The target is an acylphosphatase from Methanolacinia.

Target sequence: MAMAQDTDASGITEEQTPRLKTIEAYVTGKVQGVGFRACVRRIASQLSITGEVMNLEDGRVCIRASGDDIIIDKFLSSLQECPRAHIRDIDIYEKEPMDYEDFEIVRVY

Starting nanobody, numbered sequentially along the chain: QVQLVESGGGLVQVGGSLRLSCVVSGSIFIIMTAGWYRQAPGKRREMVADINKDGTTKYAGSVKGRFTISRDNAKKTSYLQMNNVKPEDTGVYYCRLELLGGYWGQGTQVTVSS

Predicted starting complex, target first:
């Protein structure tokens, strides 16, 4: 069964689904020991982003986030509102889509 | 919400200069790619220039050497310096920001007159 494509110019059927996108983001800055992971989880839950967040040994925070690309952009923009954290940079890598059950704080071994 | 406010458009004489500005709010500007596109009547919107978060730039061949894109992260602003303008530079200029998705400004008219 073939669903259509985008509705831009013609307004016909598009294939639209799920733009389930998964990213892996590396956050640099004052982001460990300041409640940042809990803030990330809270924002992800509010926006229905699934995935995980973890502290890395090099002082960065890694976030894996799955959801619609517009919502992921809002999620990333909202991280600047986390209190006590100061984001200096985020490096973002797109990954094969992955569907997580929820959003968890995890450990890196 | 992301907002992009363009300014600096208007009438400019052939060979003259004009500087466009795009002030951004509601996003983490420092990690986004900023760009400028333009559209002449009856033509497709085309890329003019972009600048990524590390400062690397790209230009359309038709503007290379005449236009310069830059950014000021503290002011969350991107700039397009247009020098030695030509009649074919006439069009509506759009600011663009891109992370995973893309955002567009409303456009500012640039008209090159002889």
């Amino acid at each position: 069964m073939a669903m259509a494509q985008d509705t831009d110019a013609s307004g016909i059927t598009e294939e639209q689904t799920p733009r389930l996108k998964t990213i892996e983001a590396y956050v640099t800055g004052k982001v460990q020991g300041v409640g940042f992971r809990a803030c990330v989880r809270r924002i992800a839950s509010q926006l229905s982003i699934t995935g995980e967040v973890m502290n890395l040994e090099d002082g960065r925070v890694c976030i894996r986030a799955s959801g619609d690309d517009i919502i992921i952009d809002k999620f990333l923009s909202s991280l600047q509102e986390c209190p006590r954290a100061h984001i200096r940079d985020i490096d973002i890598y797109e990954k094969e889509p992955m569907d997580y059950e929820d959003f968890e704080i995890v450990r890196v071994y | 919400q992301v907002q992009l406010v363009e300014s600096g458009g208007g009438l400019v004489q052939v060979g003259g200069s004009l500087r466009l500005s795009c002030v951004v709010s509601g996003s983490i500007f420092i990690i986004m790619t900023a760009g400028w596109y333009r559209q002449a009547p009856g033509k497709r919107r085309e890329m003019v220039a972009d600048i990524n978060k590390d400062g690397t730039t790209k230009y359309a061949g038709s503007v290379k050497g005449r236009f310069t894109i830059s950014r000021d992260n503290a002011k969350k602003t991107s700039y397009l310096q247009m020098n030695n303008v030509k009649p074919e530079d006439t069009g509506v200029y759009y600011c663009r920001l891109e992370l995973l998705g893309g955002y567009w400004g409303q456009g500012t008219q640039v008209t090159v007159s002889s």

All structures and changes in binding described here are computed, not measured.

## I28Y

Binder I28, in CDR1, packs against S77 and Q80 on a target helix. With the starting design as reference, predicted affinity falls sharply following I28Y. The variant has no reliable bound pose, so we can only infer that an aromatic ring is too bulky here. The starting design remains the parent sequence, the best so far, on which the next substitution is made.

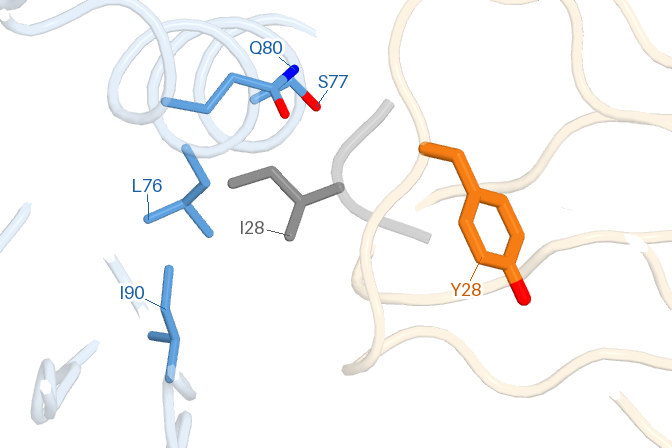
I28Y laid onto the parent's pose near target L76, S77, Q80 and I90, with the old side chain gray, the new one orange and target residues blue. Dashes in these pictures mark polar contacts in a single prediction; the text follows the consensus of the predictions, so the two can differ.

## I30F

Also in CDR1, I30 only grazes target strand residues I87 and R88. When introduced into this binder, I30F improves predicted binding. F30 packs against both residues, the pose shifts, and binder L100 gains contact with target D69. The ring probably spans a gap that isoleucine leaves open. This variant becomes the parent sequence.

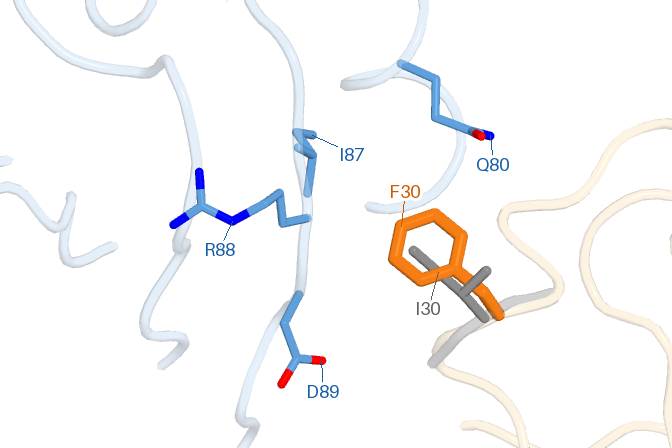
I30F with target Q80, I87, R88 and D89.

## G55D

Next is G55D, at a CDR2 glycine with no persistent target contact. Its modelled binding is weaker than the parent's, so G55 stays. The aspartate makes no lasting contact either, leaving the loss unexplained by the interface. The loop may need glycine's backbone freedom.

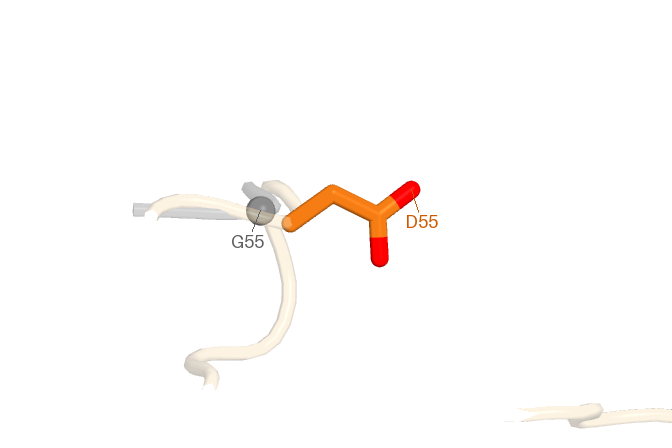
G55D, with no target residue close enough to draw.

## Y103N

In CDR3, Y103 hydrogen-bonds to target D73. Following Y103N, computed affinity drops far below the parent's, and no dependable pose emerges. Asparagine can donate a hydrogen bond, but is probably too short to do so from here.

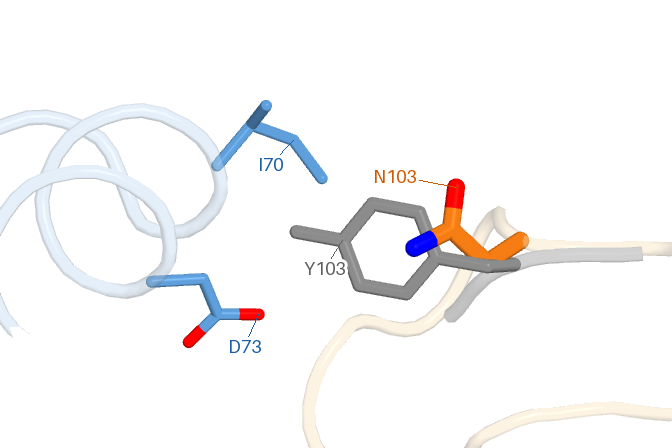
Y103N laid onto the parent's pose, with target I70 and D73.

## Y103G

Y103G removes the side chain of this same partner of target D73. The substitution severely impairs predicted binding, again without a credible pose. Both replacements suggest that tyrosine's reach and ring matter, and Y103 is retained.

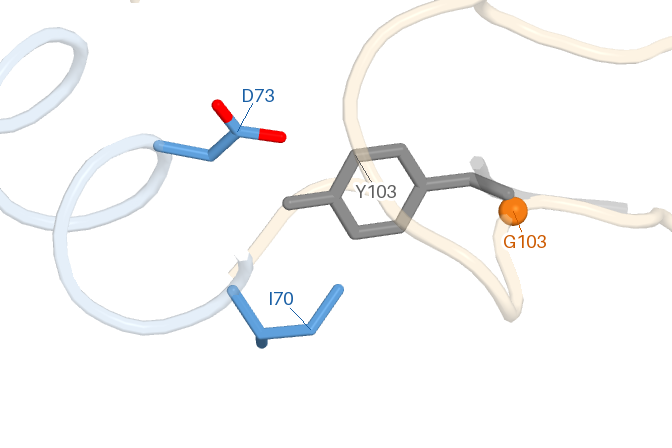
Y103G laid onto the parent's pose, with target I70 and D73.

## I28F

The I28F variant puts phenylalanine in place of the isoleucine lying against target S77 and Q80. Its binding is predicted to be weaker than the parent's. F28 keeps those contacts and adds target L76, I87 and I90, but the pose shifts. Accommodating a ring may cost more than the extra packing returns, with tyrosine's hydroxyl perhaps harder still to place. I28 stays.

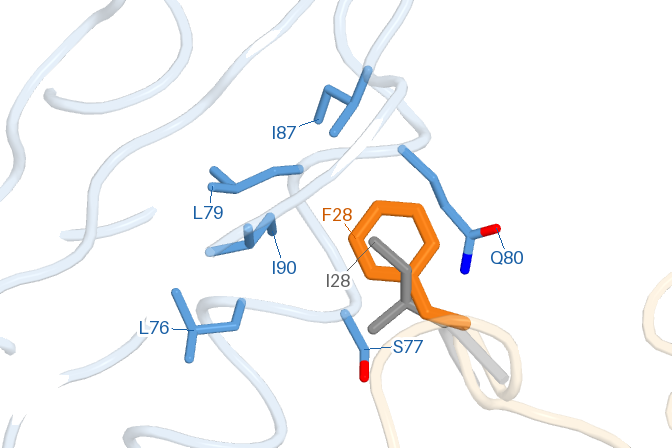
I28F with target L76, S77, L79, Q80, I87 and I90.

## L100Q

L100 in CDR3 packs against target I23, D69, I72 and D73, and its backbone hydrogen-bonds to D73. Predicted affinity decreases steeply following L100Q, and the variant cannot be placed reliably on the target. Despite the nearby acids, this site probably needs a nonpolar side chain against the two isoleucines. The parent keeps L100.

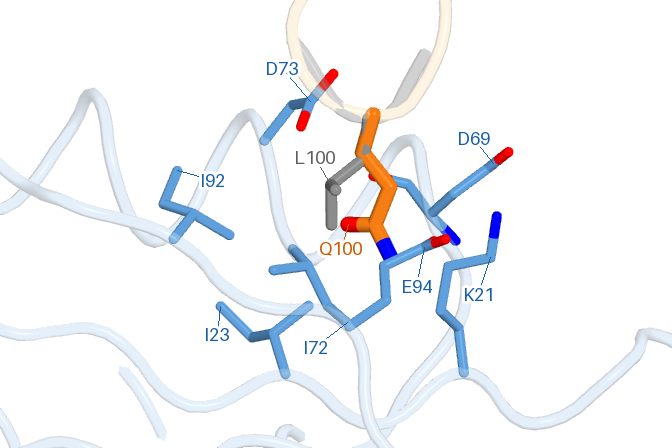
L100Q laid onto the parent's pose, with target K21, I23, D69, I72, D73, I92 and E94.

## G102D

G102, in CDR3, just brushes target I70. Introducing G102D improves computed binding. D102 has no stable target contact, although binder L100 now reaches target E94. The contacts offer little explanation, and the aspartate may act indirectly on the loop's shape. The parent sequence now carries I30F and G102D.

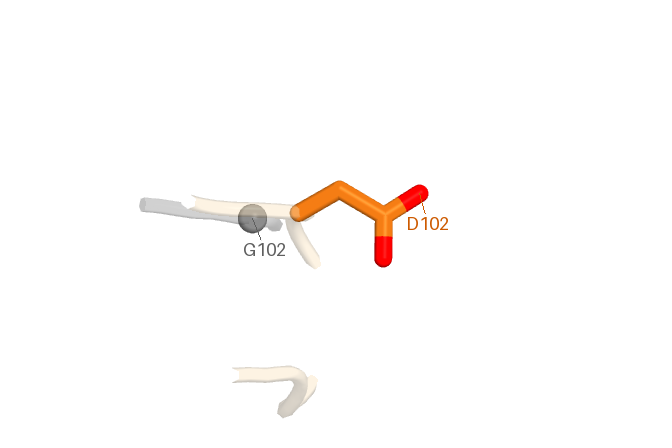
G102D, with no target residue close enough to draw.

## S27L

The S27L variant alters a CDR1 serine in glancing contact with target S77 and Q80. Its modelled binding is stronger than the parent's. Leucine touches these residues just as lightly, but the backbone of binder I28 gains a hydrogen bond to target S77, and binder K53 gains one to the backbone of target I90. The benefit seems to come from better seating of other residues. S27L joins the parent sequence.

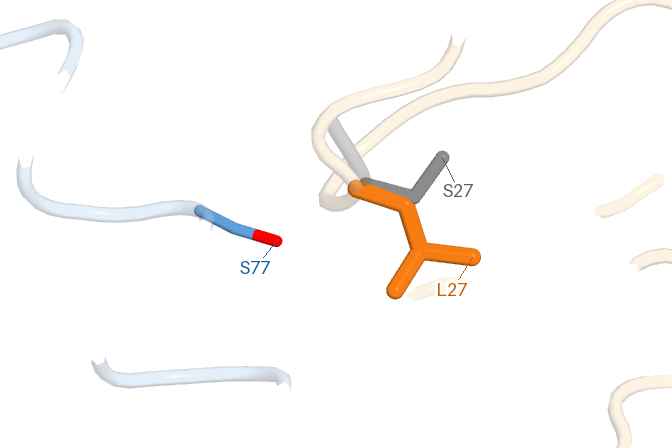
S27L with target S77.

## K53H

Besides its hydrogen bond to target I90, K53 in CDR2 forms salt bridges with target D89 and D91. Following K53H, predicted affinity decreases. H53 holds no consistent contact, and binder F30 loses target I87. Histidine, shorter and mostly neutral, is presumably a poor partner for the two carboxylates, so lysine stays.

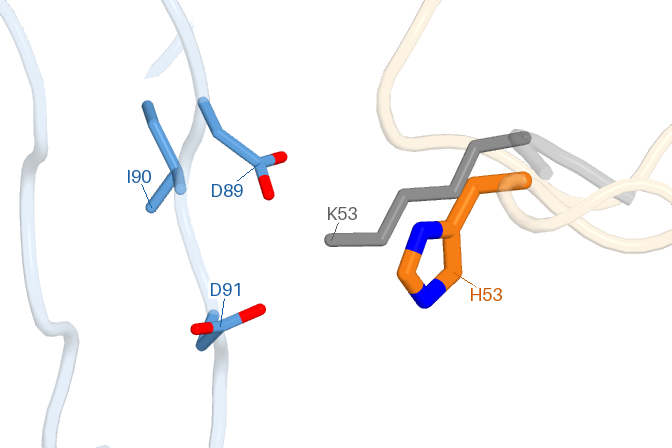
K53H with target D89, I90 and D91.

## L100G

L100G removes the leucine side chain lying among target I23, D69, I72 and D73. It greatly impairs modelled binding and is discarded. G100 only skims target K21, D69 and D73, the backbone hydrogen bond is gone, and binder Y103 loses packing against target I70. Taken with glutamine, this suggests that nonpolar bulk here anchors CDR3.

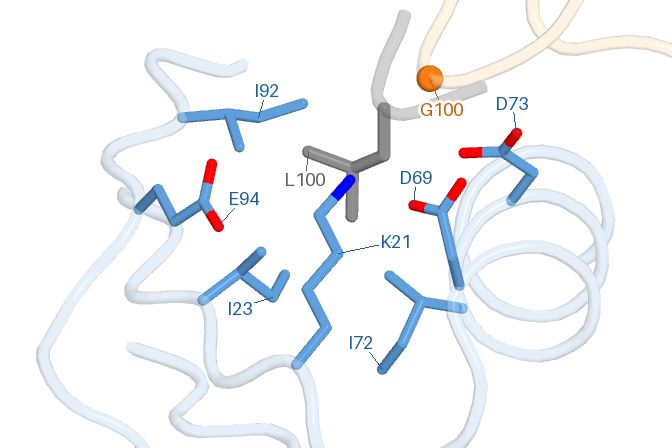
L100G with target K21, I23, D69, I72, D73, I92 and E94.

## G101L

The G101L variant adds a side chain to a CDR3 residue whose backbone hydrogen-bonds to target D73. Its predicted binding is weaker than the parent's. L101 keeps that bond and packs against target D69, I70 and D73, while binder I31 and L99 gain target D89 and L76, respectively. However, binder Y103 loses I70. The leucine may displace a more useful contact, and G101 is kept.

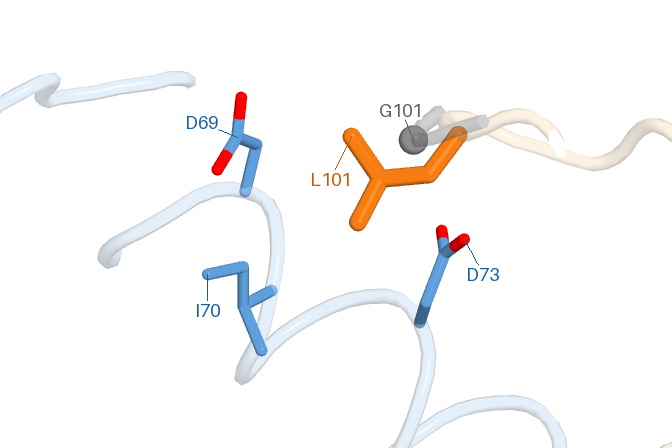
G101L with target D69, I70 and D73.

## G26T

G26, in CDR1, makes only marginal contact with target S77. Following G26T, computed affinity is roughly maintained. T26 is equally peripheral, but nearby contacts rearrange. Binder L27 gains target Q80 and E81, I28 exchanges Q80 and its hydrogen bond to S77 for packing against L76, and F30 loses target I87. These changes appear to cancel, and the parent is unchanged.

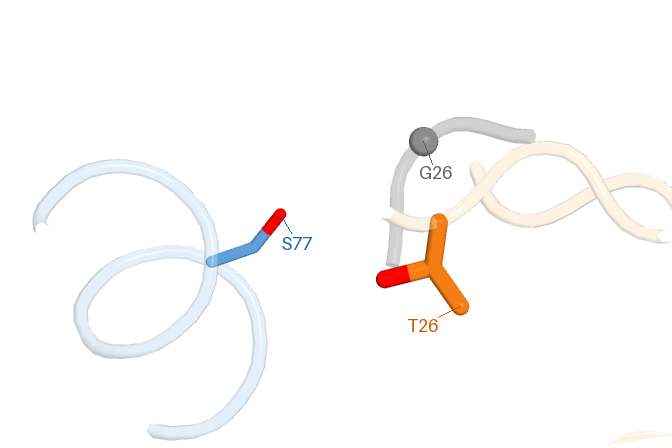
G26T with target S77.

## K53L

K53L replaces the lysine that engages target D89, D91 and the I90 backbone. It is predicted to impair binding severely, and no trustworthy pose results. Leucine offers neither charge nor a side-chain hydrogen bond, which plausibly explains why it fares worse than histidine. K53 stays.

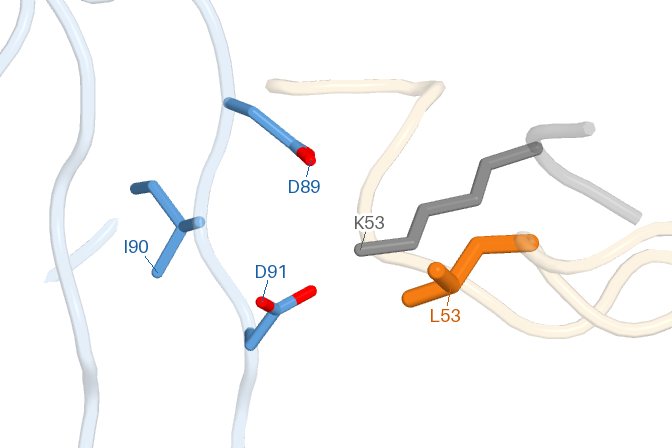
K53L laid onto the parent's pose, with target D89, I90 and D91.

## L27W

The L27W variant enlarges a residue that lightly touches target S77 and Q80. Its computed binding is weaker than the parent's, so L27 is retained. W27 packs against target D73, K74 and S77. The added contact does not explain the loss, though the indole might crowd D73, where CDR3 makes its hydrogen bonds.

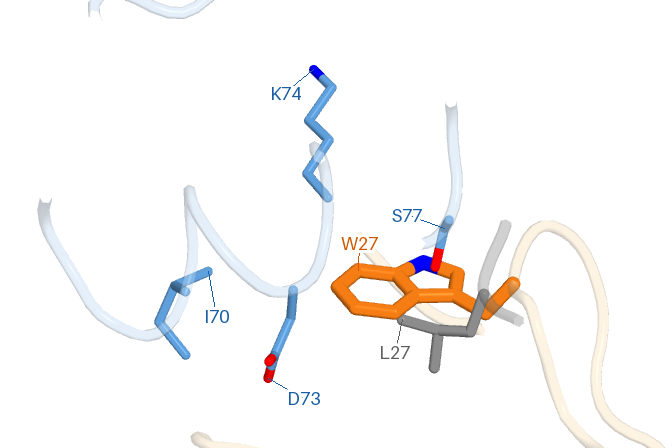
L27W with target I70, D73, K74 and S77.

## F30Y

F30Y adds a hydroxyl to the ring packed against target I87 and R88. Predicted affinity decreases relative to the parent, which keeps F30. Y30 still contacts R88 but loses I87, suggesting that the polar tip prevents the ring from settling against the isoleucine.

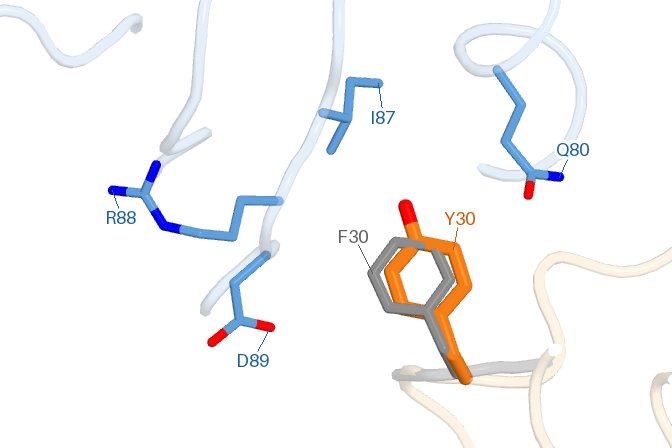
F30Y with target Q80, I87, R88 and D89.

## What the predictions favor

The best design carries S27L, I30F and G102D. It has a confidently modelled interface and is predicted to bind far better than the starting nanobody.

Final sequence: QVQLVESGGGLVQVGGSLRLSCVVSGLIFFIMTAGWYRQAPGKRREMVADINKDGTTKYAGSVKGRFTISRDNAKKTSYLQMNNVKPEDTGVYYCRLELLGDYWGQGTQVTVSS

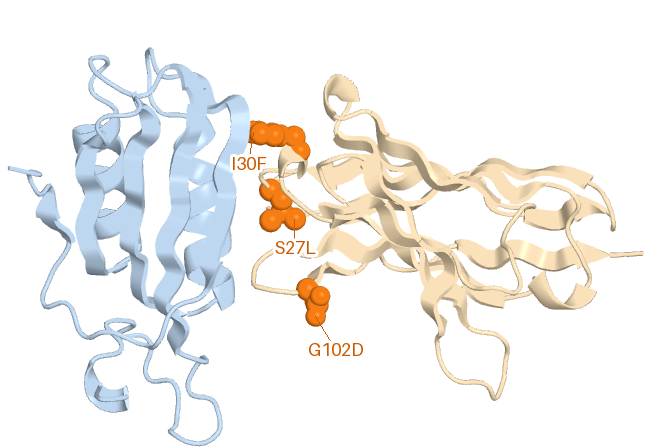
The final complex, with the target pale blue, the binder pale orange and side chains that differ from the start as orange spheres.

On the target helix, the predictions favor a CDR3 organized around D73, which takes hydrogen bonds from binder Y103 and the backbones of L100 and G101. Position 100 needs a hydrophobic side chain against target I23 and I72, and position 103 favors tyrosine, whose ring also covers target I70. Glycine is preferred to leucine at 101. Further along the helix, binder I28 suits target S77 and Q80 better than either aromatic tried.

Along the target strand, the predictions favor phenylalanine at binder position 30 against I87 and R88, and a long, positively charged side chain at 53 between D89 and D91. Binder I31 and L99 pack against target I90 and I92, respectively, but neither was varied. At the margins, L27 and D102 appear to help indirectly, and position 26 tolerates threonine.

The changes to avoid are stripping or polarizing L100, shortening Y103, removing the charge at 53, adding a hydroxyl at 30 and placing aspartate at 55. Extra bulk also calls for caution: F28, L101 and W27 each touch more of the target, yet each weakens predicted binding.